# Minibinder mutations against a bacterial C4-type zinc ribbon domain-containing protein

Starting design: MDEEIKRLLKEARELNDKLVEKAEKSGKVEEVKDLQVKAIDFQYQIYKAAARGDEEEAKRIALEWLKVLRAQ

Target, a bacterial C4-type zinc ribbon domain-containing protein: MSEELKTLLELQHLDYMIKDWRNTEMRSQFQKIGFKTAGEDPVEMLLKQREKLVERLNPSIHQMYQRIISRYKDWAVVPVIHDFCGGCFSKVPTELSGHTNTVNNCPNCGRFIYWD

The two are predicted to dock like this:
Amino acid sequence: MSEELKTLLELQHLDYMIKDWRNTEMRSQFQKIGFKTAGEDPVEMLLKQREKLVERLNPSIHQMYQRIISRYKDWAVVPVIHDFCGGCFSKVPTELSGHTNTVNNCPNCGRFIYWD
Amino acid sequence: MDEEIKRLLKEARELNDKLVEKAEKSGKVEEVKDLQVKAIDFQYQIYKAAARGDEEEAKRIALEWLKVLRAQ
């Protein structure tokens, strides 16, 4: 898996975490564990971490990621499952499976894809 | 939630809170910033695993968090 794709997976995880920490009910559940922080809001800390992560991305790749999450409102980076895109479930050309060290996109939906 | 997971989380909270309090008292909050981001992430992952009924995964993550805290 390429370093760019690994960074995108981290960014996607972080974006879901930020979304759930902003949700009032979800936040209440996280806070029941009760870990102390040094006065800064967890969402603000996550947003700062997001900035650091984006600095490691190629700007073109980051722009593609932002367009995908704006369009689909869910996963921008998905696995290929039995030759099908995990996001739109269209068949992915088998020839793409040999390109594991590059950033690959689903020909149908444009999501970033990886083989596990 | 399994009683063992509850015990692990209590221990992790106590260790985390001591480290944060020490950093606050010494004016070294920036030195624990990465640890605090990890704590936020561990809380998130533990809750999500427990919420889907995956107690084995919740326990694994709690043990990993303790390992990180004990290494401080």

The starting design was a 72-residue minibinder with three helices. Helix 1 followed the target's Gly34–Ala38 loop, while helix 2 lay across target helices bearing His13, Asp20, Phe30 and Met45. All structures and binding effects described here were computed, and none were measured. Each mutant was built from and compared with the running best, initially the starting design. Mutated positions always belong to the binder.

## 1. Val20→Gln and Asp41→Ile

Val20 in helix 1 rested against target residues Lys36–Ala38. Asp41 in helix 2 hydrogen-bonded to the target's His13 and touched its Met17. Modeling suggested that, upon these mutations, the binder lost affinity. Gln20 only grazed Ala38, and nonpolar Ile41 could not form the hydrogen bond. Either loss may have contributed.

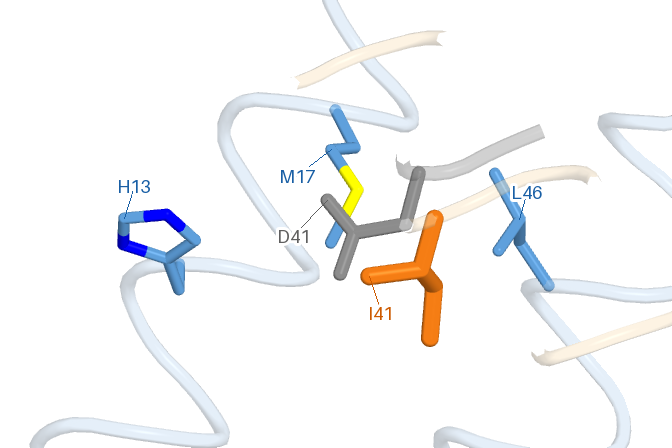
Asp41→Ile near target His13, Met17 and Leu46, with the old side chain gray, the new one orange and target residues blue. In every panel, a dashed line is a polar contact in that particular model; the discussion ignores those that don't recur across predictions.

## 2. Ile40→Leu and Tyr44→Lys

In helix 2, Ile40 met the target's Trp21, Pro42, Met45 and Leu46. Tyr44 lay against target His13, Met17 and Phe30 and hydrogen-bonded to Asp20. With both mutations introduced, predicted affinity fell. Leu40 kept the old contacts, whereas Lys44 formed a salt bridge with Asp20 but left the other partners. The charge pair probably could not replace the ring's broad coverage.

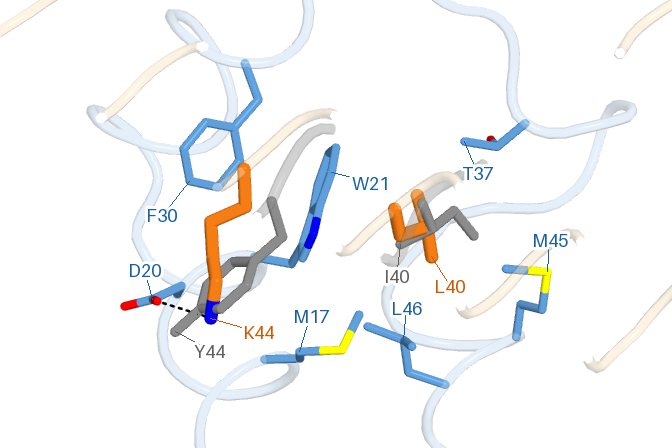
Ile40→Leu and Tyr44→Lys with target Met17, Asp20, Trp21, Phe30 and Leu46.

## 3. Lys33→Phe

Lys33 in helix 2 formed a salt bridge with target Glu40 but sat near the positively charged target Lys48. With phenylalanine there, the modeled complex seemed more tightly bound, and this mutant became the running best. The ring settled against target Met45, Lys48, Gln49 and Lys52. Covering their nonpolar portions and removing charge repulsion likely outweighed the lost salt bridge.

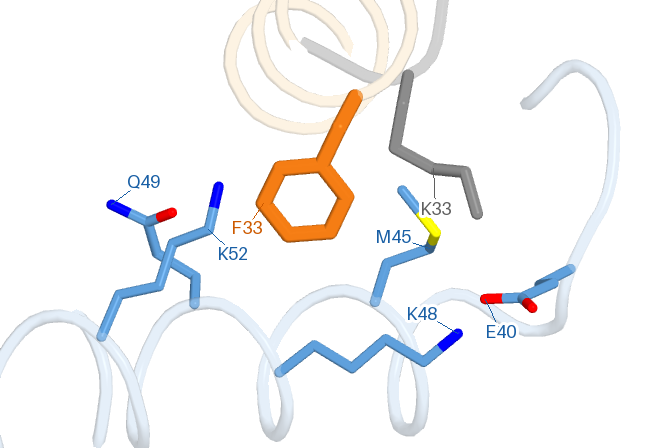
Lys33→Phe with target Glu40, Met45, Lys48, Gln49 and Lys52.

## 4. Lys6→Arg

Lys6 in helix 1 had no lasting contact with the target. Modeling suggested a large loss of affinity upon its mutation to arginine. The binder could not be placed reliably, so contacts offered no explanation.

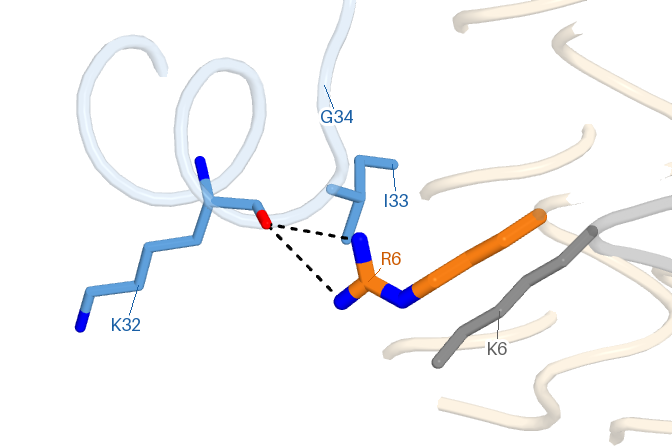
Lys6→Arg near target Lys32, Ile33 and Gly34.

## 5. Lys6→Arg and Asp17→Glu

Neither helix 1 residue consistently touched the target in the running best. With these mutations introduced, computed affinity fell. The new side chains also stayed clear, while binder Arg13 lost its hold on target Gly34, for no evident reason. Arg6 was evidently compatible with a bound pose, casting some doubt on the size of the previous loss.

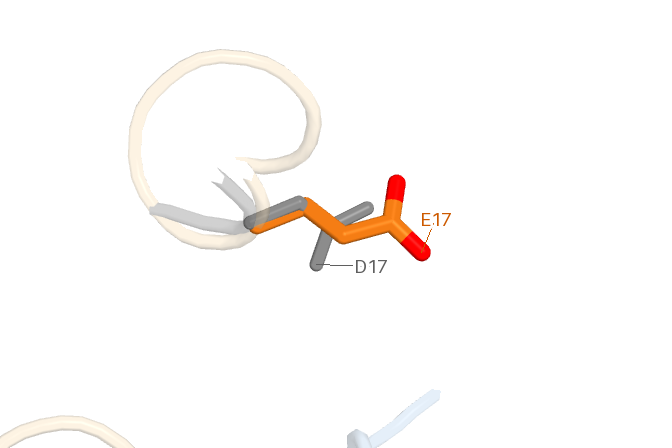
Asp17→Glu, with no target residue close enough to be drawn.

## 6. Phe33→Met and Ile40→Phe

Phe33 covered the target's Met45–Lys52 patch, and Ile40 touched target Phe35, Thr37, Pro42, Met45 and Leu46. With the two mutations, the predicted complex seemed about as tightly bound, and the running best was unchanged. Met33 retained only Met45, while Phe40 additionally reached target Met17 and Trp21. A gain at one site may have offset a loss at the other.

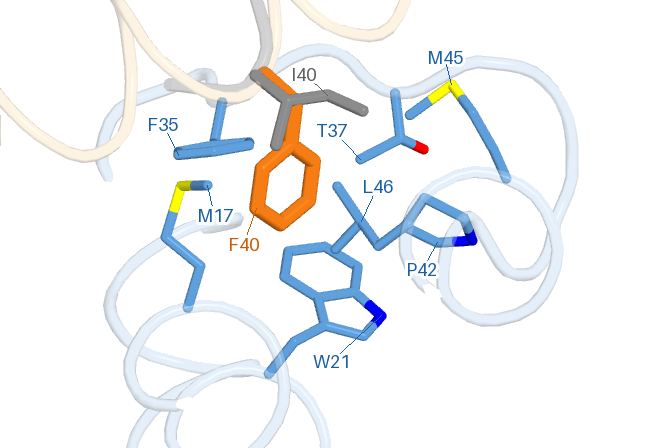
Ile40→Phe with target Met17, Trp21, Phe35, Pro42, Met45 and Leu46.

## 7. Phe33→Gln, Ile40→Leu and Tyr44→Leu

The original residues spanned the target from Lys52 through Leu46 to Asp20. Modeling suggested that the triple mutant lost affinity, and its pose shifted. Gln33 traded nonpolar contacts for a hydrogen bond to target Lys52, and Leu40 stayed beside target Leu46. Leu44 lost the contact with target His13 and the hydrogen bond to Asp20. Removing both rings plausibly mattered, although neither change was isolated.

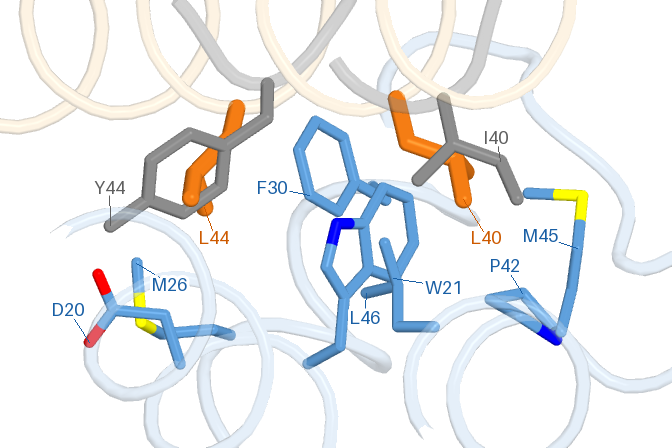
Ile40→Leu and Tyr44→Leu with target Asp20, Trp21, Phe30, Met45 and Leu46.

## 8. Asp41→Glu

Asp41 hydrogen-bonded to target His13 and lay beside Met17. With glutamate introduced, predicted affinity fell. Glu41 kept the charge and the Met17 contact but not the hydrogen bond, suggesting that this site needed aspartate's shorter reach.

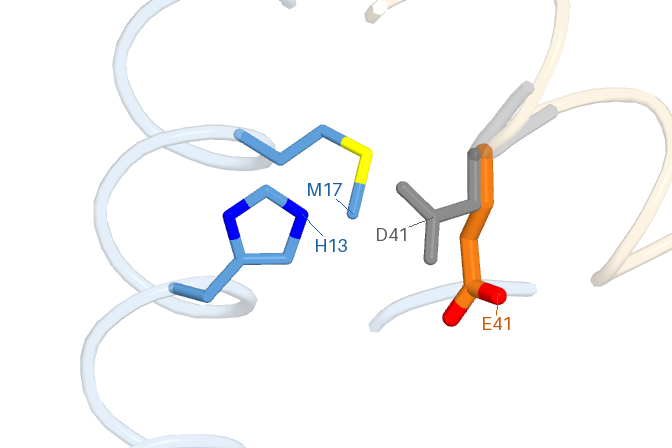
Asp41→Glu with target His13 and Met17.

## 9. Gln36→Tyr, Asp41→Tyr and Lys48→Arg

Along helix 2, Gln36 hydrogen-bonded to the target's Ala38 backbone and touched Met45, Asp41 bonded to target His13, and Lys48 paired with target Asp20. With these mutations, the modeled complex seemed far more loosely bound. Arg48 preserved the salt bridge, but neither tyrosine kept its predecessor's hydrogen bond, and Tyr36 left Ala38 altogether. The bulky rings probably fitted these sites poorly.

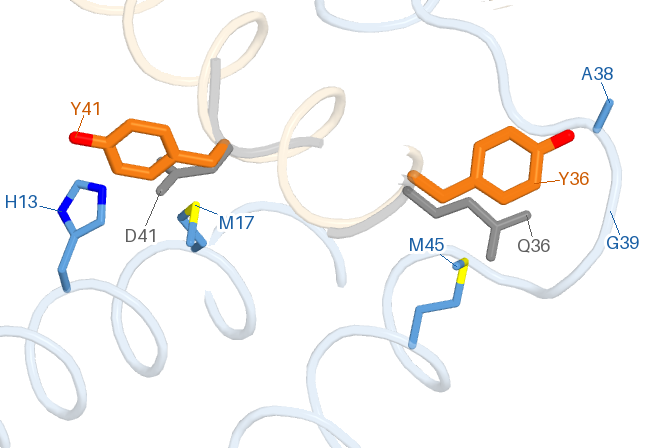
Gln36→Tyr and Asp41→Tyr with target His13, Met17, Ala38, Gly39 and Met45.

## 10. Arg13→Gln and Glu24→Lys

In helix 1, Arg13 hydrogen-bonded to the target backbone at Ile33 and Gly34, while Glu24 had no persistent partner. Modeling suggested that the binder gained affinity, and both mutations entered the running best. Gln13 kept the Gly34 bond and touched target Lys36, whereas Lys24 remained unengaged. A neutral side chain may have suited that lysine's surroundings, but the mutations were not tested separately.

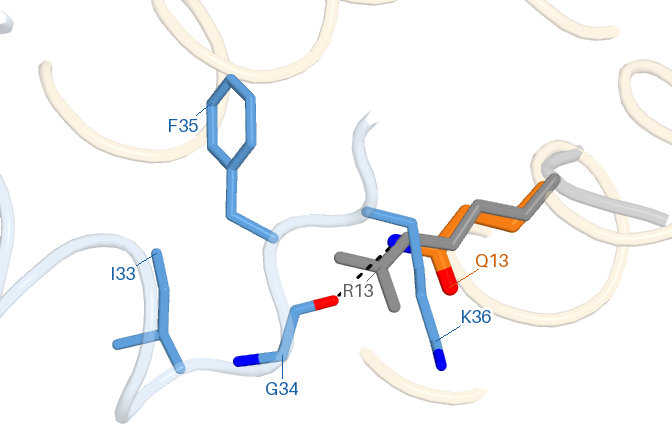
Arg13→Gln with target Ile33, Gly34, Phe35 and Lys36.

## 11. Met1→Pro and Gln43→Ser

The N-terminal Met1 touched target Ile33. Gln43 in helix 2 lay against target Phe35 and hydrogen-bonded to the Lys36 backbone. With both mutations introduced, computed affinity fell. Pro1 was disengaged, and Ser43 kept only Phe35, probably being too short to reach the backbone. Binder Gln13 also lost its bond to target Gly34.

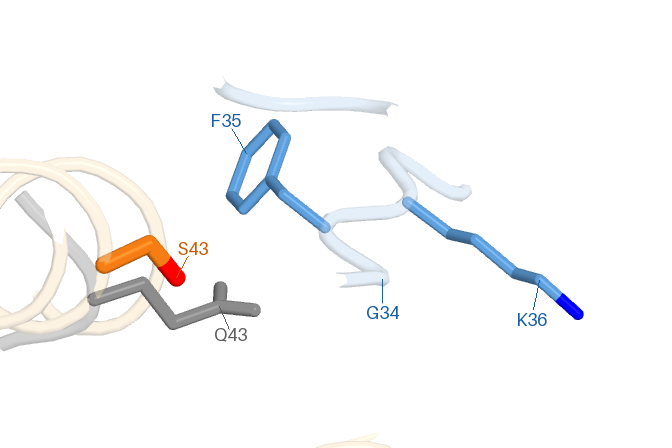
Gln43→Ser with target Gly34, Phe35 and Lys36.

## 12. Glu30→Gln and Gln43→Asn

Glu30 in helix 2 formed a salt bridge with target Lys52, and Gln43 bonded to the target's Lys36 backbone. With these mutations, the predicted complex seemed much more loosely bound. Neutral Gln30 merely brushed Lys52, the shorter Asn43 missed the backbone, and binder Gln13 released the target loop. Losing polar anchors at separate sites may explain the size of the drop.

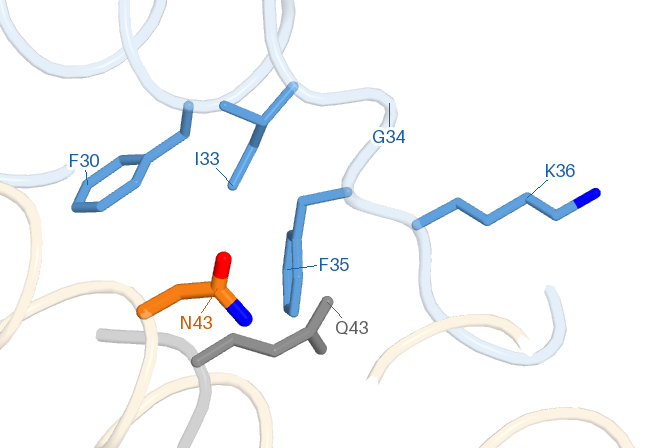
Gln43→Asn with target Phe30, Ile33, Gly34, Phe35 and Lys36.

## 13. Phe33→Met

Phe33 lay across target Met45, Lys48, Gln49 and Lys52. Modeling suggested that, upon this mutation alone, the binder lost affinity. Met33 reached only Met45 and Lys48, so a flexible chain apparently covered the patch less well than a ring. This supported the idea that Phe40 had compensated in mutant 6.

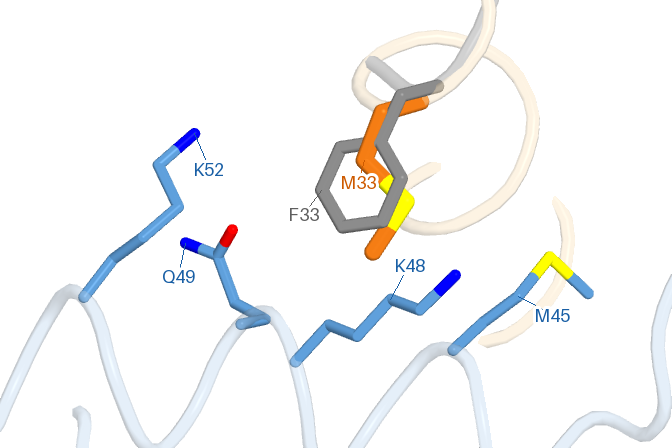
Phe33→Met with target Met45, Lys48, Gln49 and Lys52.

## 14. Phe33→Tyr

This mutation added a hydroxyl to the ring covering the same patch. With tyrosine introduced, predicted affinity fell. Tyr33 kept target Met45 and hydrogen-bonded to the side chain and backbone of Gln49, but left Lys48 and Lys52. Nonpolar coverage appeared to be worth more here than hydrogen bonding.

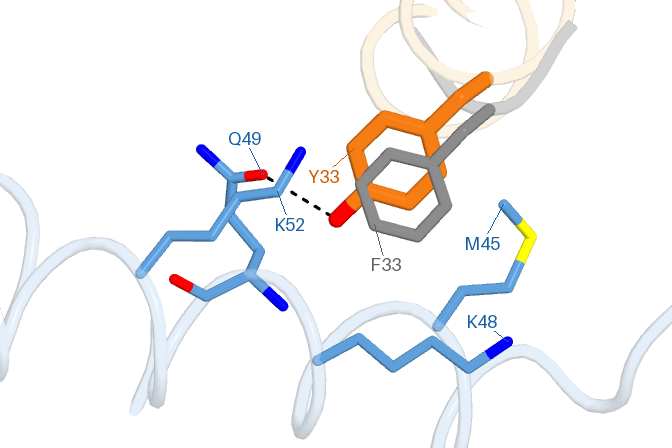
Phe33→Tyr with target Met45, Lys48, Gln49 and Lys52.

## 15. Leu9→Ile, Gln36→Ile and Gln45→Met

Leu9 in helix 1 and Gln45 in helix 2 only skimmed target Ile33 and His13, respectively. Gln36 touched target Met45 and bonded to the Ala38 backbone. With the three mutations, the modeled complex seemed more tightly bound, and all entered the running best. Ile36 gave up the hydrogen bond but nestled against target Ala38, Glu40 and Met45. Binder Ile9 and Met45 had little or no contact, making Ile36 a plausible but unproven source of the gain.

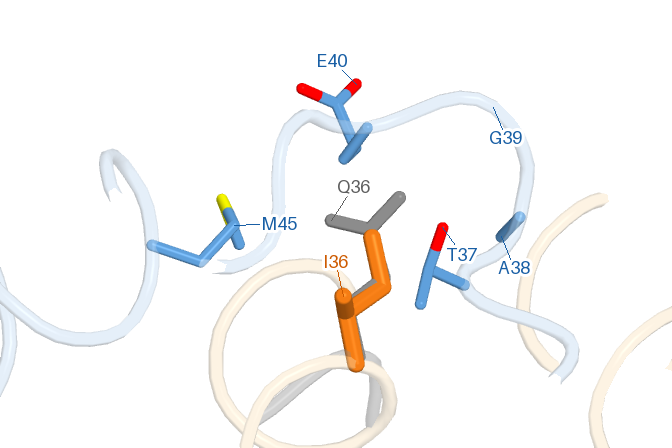
Gln36→Ile with target Thr37, Ala38, Gly39, Glu40 and Met45.

## 16. Glu30→Gln, Ile40→Leu and Tyr47→Arg

Glu30 paired with target Lys52, and Ile40 met target Pro42, Met45 and Leu46. Tyr47 in helix 2 lay among target Met26, Phe30, Ile33 and Phe35. Modeling suggested a large loss of affinity, with the binder in a different pose. Gln30 was disengaged, Leu40 moved to target Met17, Asp20 and Trp21, and Arg47 paired with target Asp20 and touched Trp75. A charged side chain probably suited the tyrosine's hydrophobic site poorly, though the other mutations may have contributed.

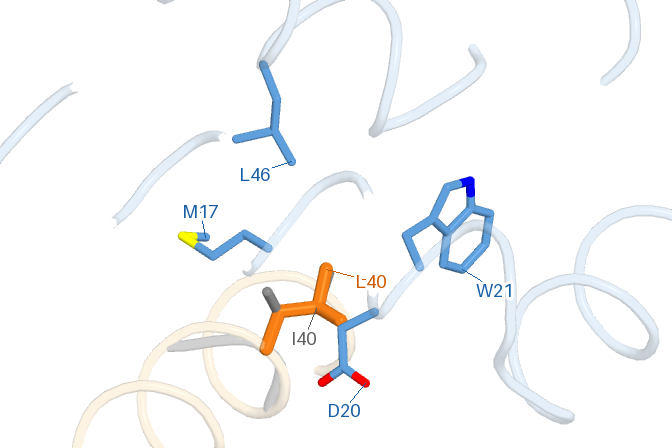
Ile40→Leu with target Met17, Asp20, Trp21 and Leu46, the old binder laid onto the new pose.

## Final design and target preferences

Mutant 15 was the best overall, with a confidently modeled interface and much stronger predicted binding than the start. It carried Leu9→Ile, Arg13→Gln, Glu24→Lys, Lys33→Phe, Gln36→Ile and Gln45→Met.

Final design: MDEEIKRLIKEAQELNDKLVEKAKKSGKVEEVFDLIVKAIDFQYMIYKAAARGDEEEAKRIALEWLKVLRAQ

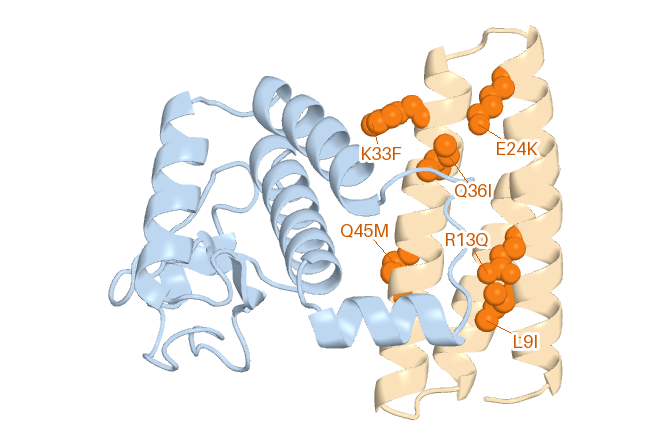
The final complex, with the target pale blue, the binder pale orange and side chains that differ from the start as orange spheres.

The predictions favored an interface carried by helix 2, with nonpolar Phe33, Ile36, Val37 and Ile40 around target Met45, and aromatic Tyr44 and Tyr47 against the surface around target Phe30. Phenylalanine also appeared acceptable at position 40. The favored polar anchors were a short Asp41 for target His13, Gln13 and Gln43 for the target loop's backbone, acidic Glu30 for target Lys52, and basic Lys48 for target Asp20.

Single mutations argued against lysine, methionine or tyrosine at position 33, glutamate at 41 and, less clearly, arginine at 6. Combined mutations, which gave weaker evidence, argued against shortening Gln43, neutralizing Glu30, placing tyrosine at 36 or 41, and removing the rings at 44 or 47.